The target was a plasmid stabilization system protein from an unclassified Pantoea, possibly a single domain of it.

Target sequence: MHKISRQALKDINLLYNRFLSQFCPDQARKILKEIEECIDLISCFPETGKDCCHLMKGLRQYSYRGCVFYYRLHKKHVYIIRMLDGESEHNLSGKSEQ

Starting minibinder sequence: QFEEELEKIAAALRGATTREEILRIIYQLLALFESAMAQAKKSGEQDDEDDEDEIDIDVLKEILRLASIAFKLLEELEKKEKKKQ

A model of the two together, with the target as the first chain:
């Protein structure tokens, strides 16, 4: 059974609200679809993500089209911790690196 | 509970033909997403806040799926309106 953290939900909700406030249905559709596809791939093939144990025990990273997912894998159970866009991931604005 | 709301929204989306109906559905999905976030905060009720600040991924996937469909329909309506002009 796979789970998603409240922080990852906040990350996604922030994008949803941003695109809704901008009234850009094309961009919103594309990003929501990409997020869904990433979640589905991580759920089906959780070992495909890059091992990031140097940051946190059991942590993995999966990047797709400017979105970066951080998740933990334990006994085939996936727990999605964060979803960052490419700019935020590069900054890691005090959330995991700093 | 989320399943019932998601079924109602899916049915409404299948019947939606106007911009106003589609926008209403988009805002309904946003409200449901915010309810899911609030439920995730309450998940600590099961145990200490160990790893229970969480929600089932399937609920999120269905919200995202319906939302992407709703935005696609809105995009298609806007394109049709521009072509008629």
């Amino acid at each position: 059974m796979h789970k998603i953290s409240r922080q990852a939900l906040k990350d996604i909700n922030l994008l949803y609200n941003r695109f809704l406030s901008q009234f850009c249905p094309d961009q919103a559709r594309k990003i929501l679809k990409e997020i869904e596809e990433c979640i589905d791939l991580i759920s089906c093939f959780p070992e495909t993500g890059k091992d990031c144990c140097h940051l946190m025990k059991g942590l993995r990273q999966y990047s797709y089209r400017g979105c970066v997912f951080y998740y933990r894998l334990h006994k085939k159970h996936v727990y999605i911790i964060r979803m960052l866009d490419g700019e935020s991931e590069h900054n890691l604005s005090g959330k995991s690196e700093q | 509970q989320f399943e019932e709301e998601l079924e109602k929204i899916a049915a409404a989306l299948r019947g939606a033909t106007t911009r106003e109906e589609i926008l209403r559905i988009i805002y309904q999905l946003l409200a449901l997403f915010e309810s899911a976030m609030a439920q995730a905060k309450k998940s600590g009720e099961q145990d200490d806040e160990d790893d229970e600040d969480e929600i089932d991924i399937d609920v999120l996937k269905e919200i995202l799926r319906l939302a992407s469909i709703a935005f696609k329909l809105l995009e298609e309506l806007e394109k049709k309106e521009k072509k008629k002009q």

All structures and outcomes described here were computed, and none was confirmed by experiment.

The first design gave the binder phenylalanine in place of Asp51 and glutamate in place of Asp53, and was predicted to be equivalent to its parent, the starting sequence. Phe51 lay against the target's Arg72 and Tyr79, while the longer Glu53 added a salt bridge to Arg6. These new loop contacts brought no evident benefit, and neither mutation was kept.

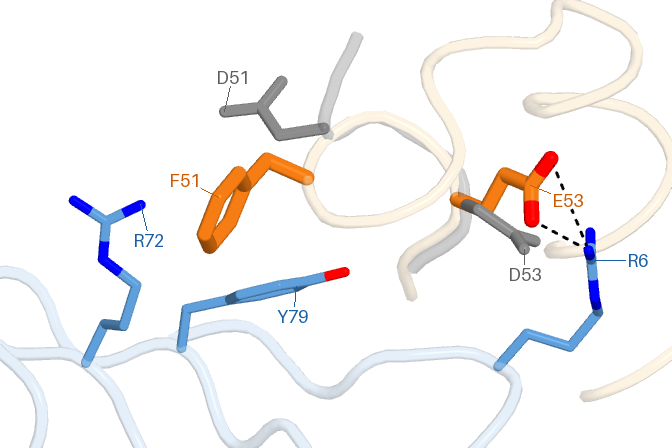
Phenylalanine in place of Asp51 and glutamate in place of Asp53 near target Arg6, Arg72 and Tyr79, with old side chains gray, new ones orange and target residues blue. Only one of the repeated predictions is pictured each time, with dashes for its possible hydrogen bonds; a bond that most other predictions lack is treated as absent in the text.

With leucine in place of Ile57, binding was computed to be about as strong as the parent's. At the start of the binder's third helix, leucine reached the target's Ile39 but lost a backbone hydrogen bond to His2, perhaps an even trade. The parent was retained.

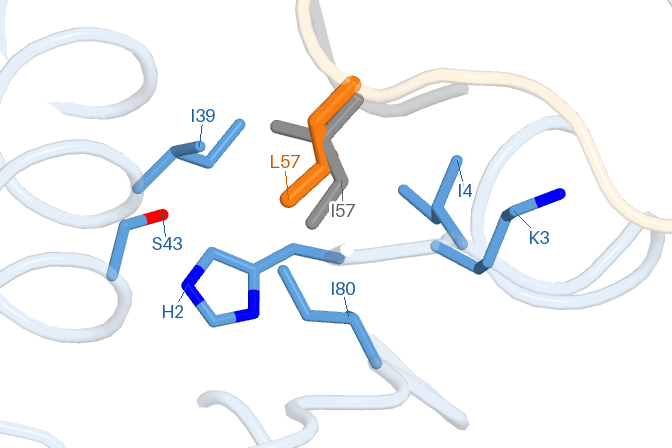
Leucine in place of Ile57, with target His2, Ile4, Ile39 and Ile80.

Leucine in place of Ala67 worsened predicted affinity and was discarded. The alanine had rested against the target's Tyr16, where there may be little room for more. The mutant could not be placed reliably on the target, so crowding remains an inference.

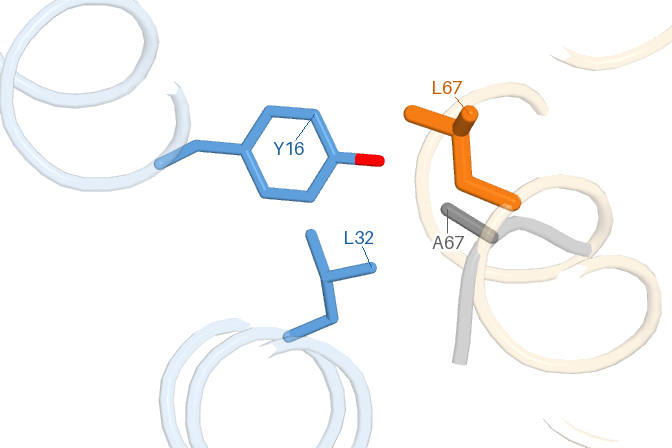
Leucine in place of Ala67, with target Tyr16 and Leu32.

In silico, serine in place of Glu54 together with glutamate in place of Asp56 raised affinity, giving a new parent. In the binder's short strand, Ser54 preserved contact with the target's Lys3 and Tyr79, and Glu56 reached Met1, whereas aspartate had only grazed His2 and Lys3. Either mutation could have been responsible.

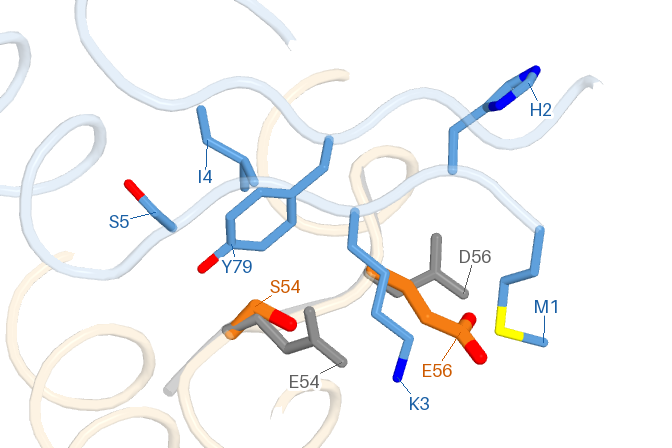
Serine in place of Glu54 and glutamate in place of Asp56, with target Met1, Lys3 and Tyr79.

A design with isoleucine in place of Glu75 was expected to bind about as well as the parent, and was not adopted. It exchanged a salt bridge to the target's Arg29 for packing against Pro25 and Arg29, which may have compensated.

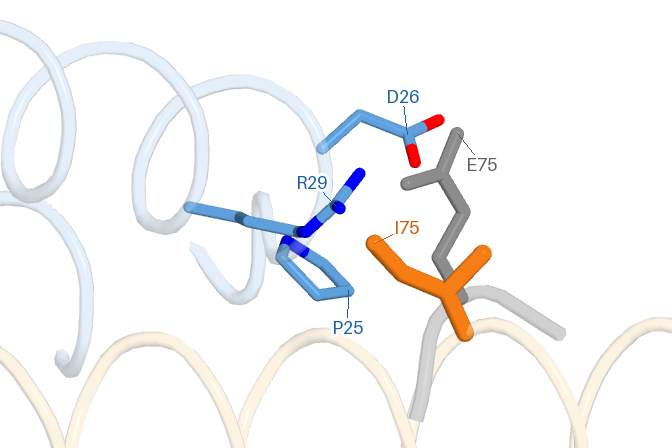
Isoleucine in place of Glu75, with target Pro25, Asp26 and Arg29.

Isoleucine in place of Ser68 made a tighter binder by prediction and was carried forward. Serine had scarcely reached the target helix opposite, whereas isoleucine packed against its Leu32, Lys33 and Glu36. The larger side chain probably filled a gap lined by the leucine and the aliphatic stems of the charged residues.

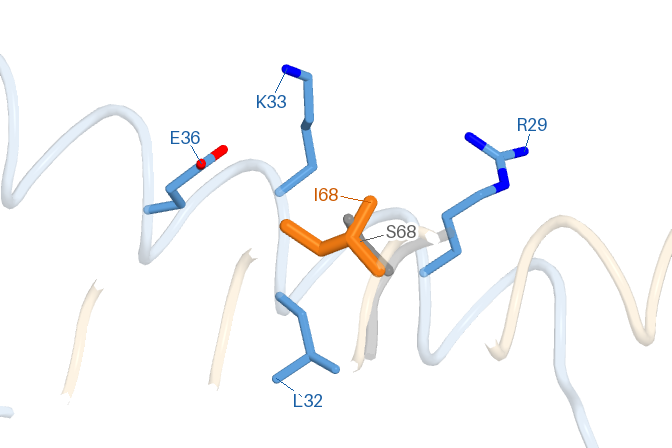
Isoleucine in place of Ser68, with target Leu32, Lys33 and Glu36.

For arginine in place of Lys41 with leucine in place of Ile68, the computed verdict was an impaired binder. Arg41 lost the lysine's contact with the target's Arg6, while Leu68 kept the isoleucine's partners and added Arg29. The loss at Arg6 or the altered branching at position 68 may have mattered; both mutations were dropped.

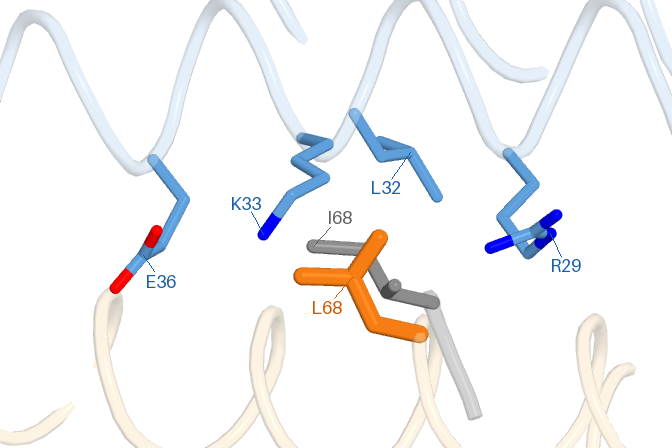
Leucine in place of Ile68, with target Arg29, Leu32, Lys33 and Glu36.

The design with leucine in place of both Ile26 and Ile57 was predicted to bind more strongly, and became the parent. In the binder's second helix, Leu26 still met the target's Tyr16 and Leu20. Leu57 reached Ile39, this time keeping the hydrogen bond to His2, and binder Phe71 gained contact with target Phe19. Since Leu57 alone had been neutral in an earlier parent, Leu26 or the combination may have mattered.

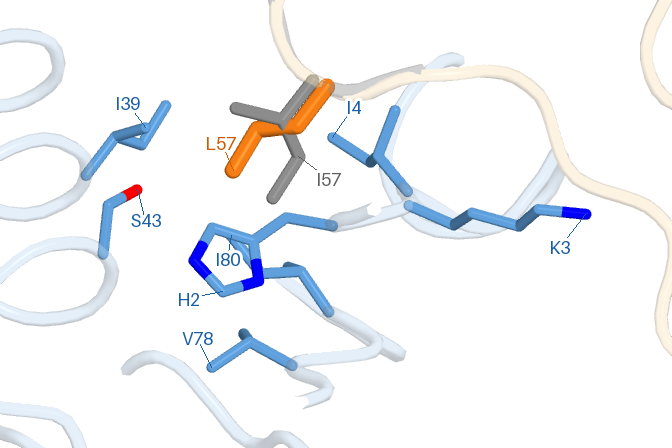
Leucine in place of Ile57, with target His2, Ile4, Ile39 and Ile80.

Predicted affinity worsened with leucine in place of Ala36, which was not kept. Like alanine, leucine only brushed the target's Leu9. Meanwhile, binder Leu64 and Phe71 lost contact with target Glu36 and Phe19, respectively, suggesting that the added bulk shifted the helices.

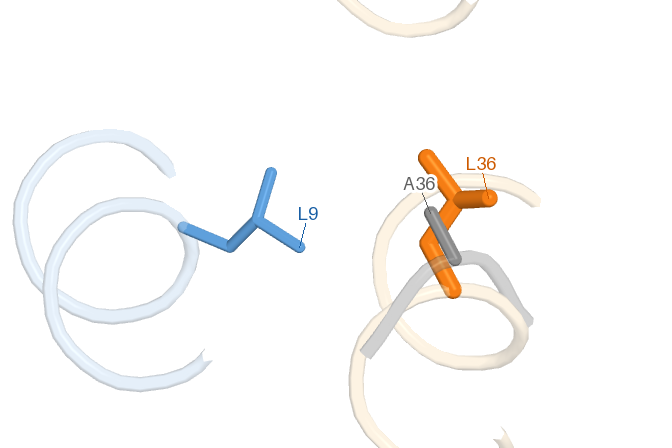
Leucine in place of Ala36, with target Leu9.

Isoleucine in place of both Leu29 and Met37, glutamate in place of Asp51 and valine in place of Ile55 together raised modelled affinity, and all were carried forward. Ile29 settled against the target's Tyr16, and Ile37 added Arg6 to the methionine's contacts with Leu9, Lys10 and Asn13. Val55 packed less but kept its backbone hydrogen bond to Ile4; Glu51 made no lasting contact. Closer packing along the target helix plausibly helped, although no mutation was isolated.

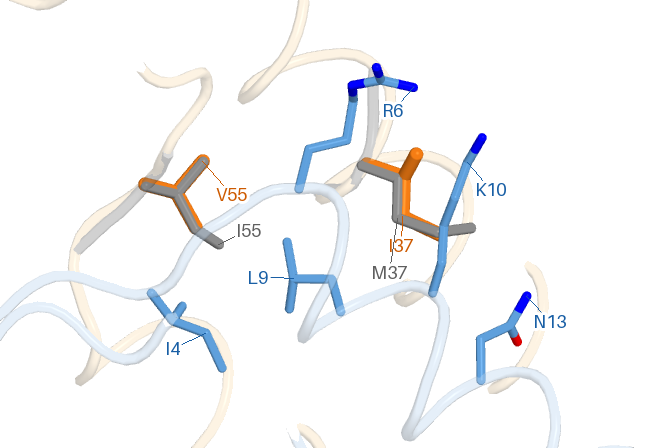
Isoleucine in place of Met37 and valine in place of Ile55, with target Ile4, Arg6, Leu9, Lys10 and Asn13.

A design carrying phenylalanine in place of Arg19, tryptophan in place of Ala40, isoleucine in place of Val55 and methionine in place of Phe71 was expected to bind far less avidly, and was rejected. Trp40 and Ile55 gained contacts, but binder Phe19 left the target's Phe23, and Met71 lost the target's Tyr16 and Phe19. The loss of aromatic packing may have contributed.

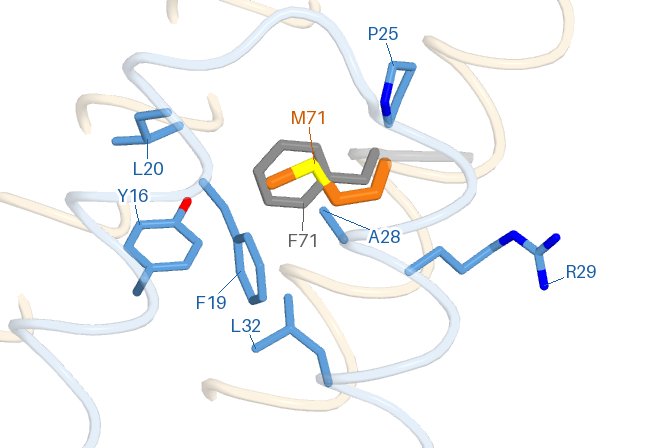
Methionine in place of Phe71, with target Tyr16, Phe19, Pro25 and Leu32.

Tryptophan in place of Ala40, arginine in place of Glu52, methionine in place of Leu57 and valine in place of Ile68 made a much looser binder by prediction, leaving the parent unchanged. Met57 preserved the leucine's contacts, but Trp40, Arg52 and Val68 lost the target's Arg6, Tyr79 and Glu36, respectively. Both designs containing Trp40 fared badly, though each carried other mutations.

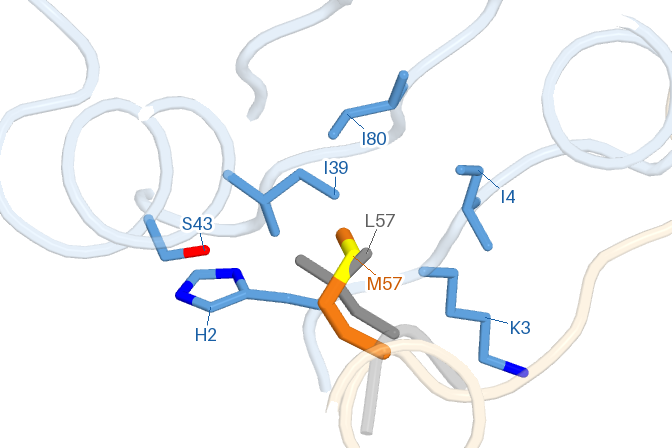
Methionine in place of Leu57, with target His2, Ile4, Ile39 and Ile80.

Isoleucine in place of Leu26 with alanine in place of Leu64 was judged computationally to be a severely impaired binder, and was set aside. Ile26 kept its hydrogen bond to the target's Tyr16 but stopped packing against it, and Ala64 no longer reached Glu36. Because earlier parents had accommodated Ile26, a cavity at position 64 was a plausible but unproven cause.

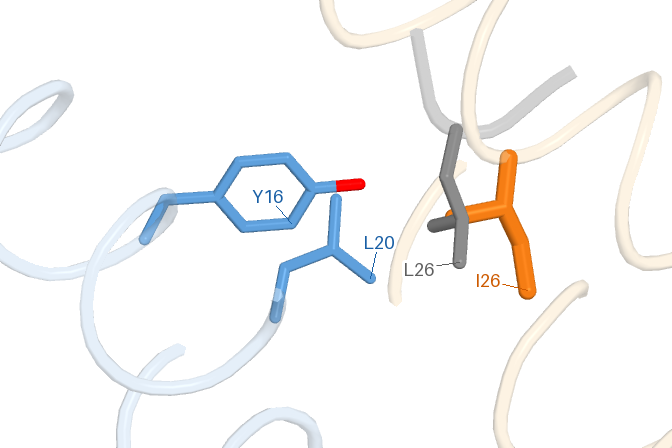
Isoleucine in place of Leu26, with target Tyr16 and Leu20.

With phenylalanine in place of Tyr27, lysine in place of Glu34, threonine in place of Ile37 and glutamine in place of Lys72, predicted binding was far weaker than the parent's, and none was retained. Three of these positions kept their contacts, but the smaller, more polar Thr37 only skimmed the target's Arg6, Leu9 and Lys10. That lost packing was the most visible candidate for the decline.

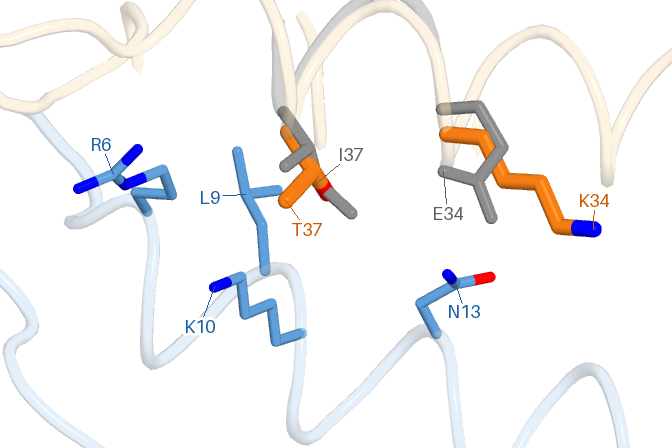
Threonine in place of Ile37 and lysine in place of Glu34, with target Arg6, Leu9, Lys10 and Asn13.

Computed affinity was maintained with isoleucine in place of both Leu23 and Glu75, and the parent stood. Ile23 still touched the target's Phe23, while Ile75 again traded the Arg29 salt bridge for packing. Both sites appeared tolerant.

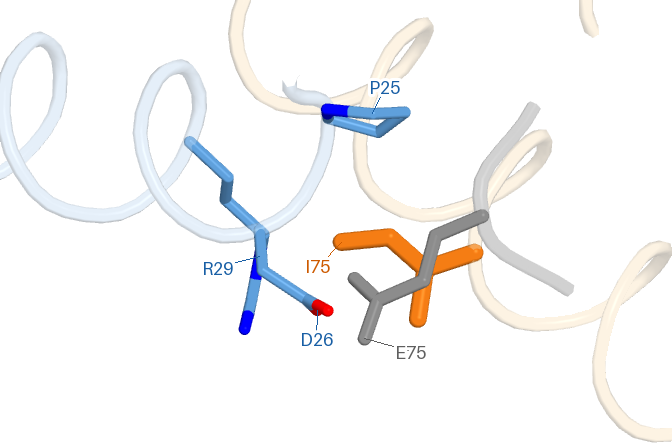
Isoleucine in place of Glu75, with target Pro25, Asp26 and Arg29.

In silico, serine in place of Asp53, arginine in place of Glu56, alanine in place of Leu57 and aspartate in place of Glu75 lowered affinity, and were discarded. Arg56 still met the target's Met1, but Ser53 lost packing on Arg6, and Ala57 fell short of Lys3, Ile39 and Ile80. Asp75 gave up the salt bridge and lay near the target's similarly charged Asp26. Lost packing and repulsion may both have contributed.

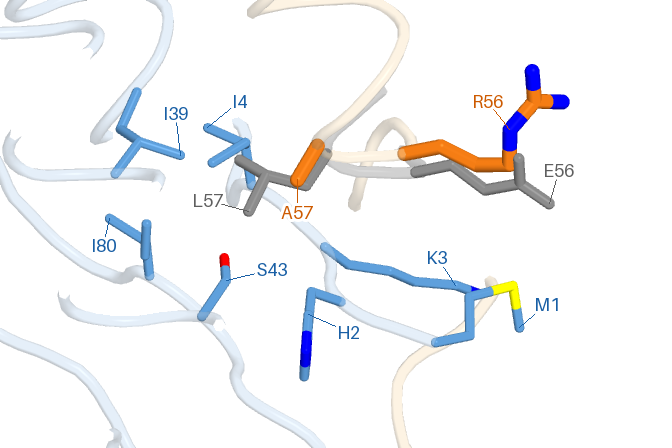
Alanine in place of Leu57 and arginine in place of Glu56, with target Met1, Lys3, Ile39 and Ile80.

A design with arginine in place of Ala36, proline in place of Leu57, leucine in place of Ile68 and isoleucine in place of Leu74 was expected to bind much less avidly, and was dropped. Pro57, which has no amide hydrogen, lost the backbone bond to the target's His2, along with packing on Ile39 and Ile80. Leu68 lost Glu36, Arg36 made no stable contact, and Ile74 kept the leucine's partners. Proline was a likely, though not isolated, contributor.

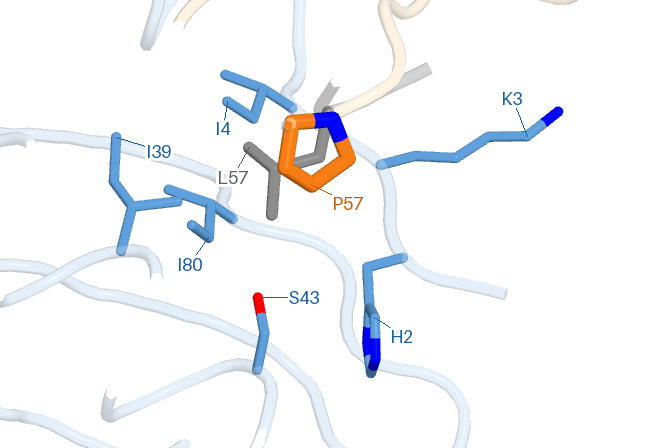
Proline in place of Leu57, with target His2, Ile4, Ile39 and Ile80.

Lysine in place of Leu23 left the binder neither tighter nor looser by prediction, and was not adopted. It still lay against the target's Phe23, presumably through its aliphatic stem.

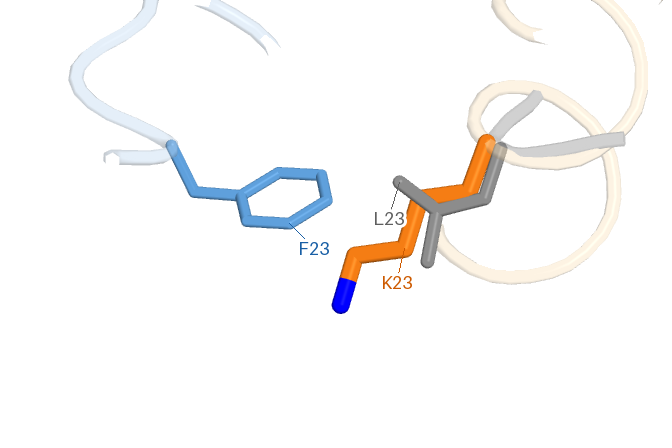
Lysine in place of Leu23, with target Phe23.

Isoleucine in place of Glu75, now alone in the current parent, was again predicted to give an equivalent binder. Packing on the target's Pro25 and Arg29 replaced the salt bridge, which thus seemed dispensable. The parent was kept.

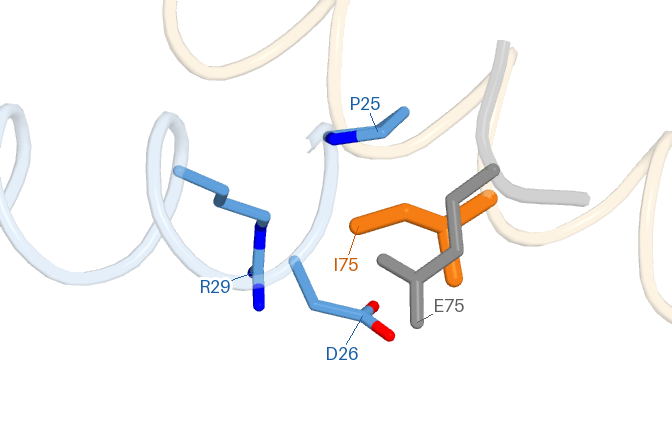
Isoleucine in place of Glu75, with target Pro25, Asp26 and Arg29.

The best design was therefore the one that introduced Ile29, Ile37, Glu51 and Val55, having inherited Leu26, Ser54, Glu56, Leu57 and Ile68. It was predicted to bind far better than the starting sequence, with a confidently modelled interface.

Final sequence: QFEEELEKIAAALRGATTREEILRILYQILALFESAIAQAKKSGEQDDEDEEDSVELDVLKEILRLAIIAFKLLEELEKKEKKKQ

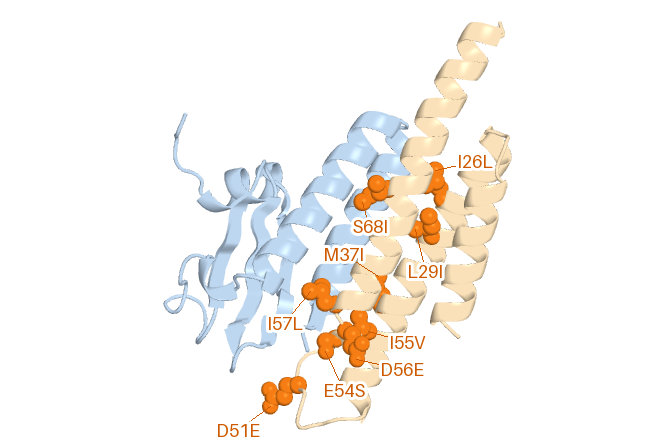
The final complex, with the target pale blue, the binder pale orange and side chains that differ from the start as orange spheres.

Overall, the predictions favored two binder helices with closely fitting hydrophobic side chains, joined by a segment whose residues 53, 55 and 57 formed backbone hydrogen bonds to the target's Arg6, Ile4 and His2. The clearest single gain was Ile68, against target Leu32, Lys33 and Glu36. With evidence only from combined mutations, they also favored Leu26, Ile29 and the aromatic Phe71 around target Tyr16, Ile37 against Leu9, a sizeable aliphatic residue at 57 against Ile39 and Ile80, Leu64 against Glu36, and Ser54 with Glu56 in the strand.

Binder positions 23 and 75 accepted either charged or aliphatic residues. The predictions disfavored leucine at the alanine positions 36 and 67 and, less certainly, tryptophan at 40, proline at 57, aspartate at 75 and smaller side chains at 37, 57, 64 and 68.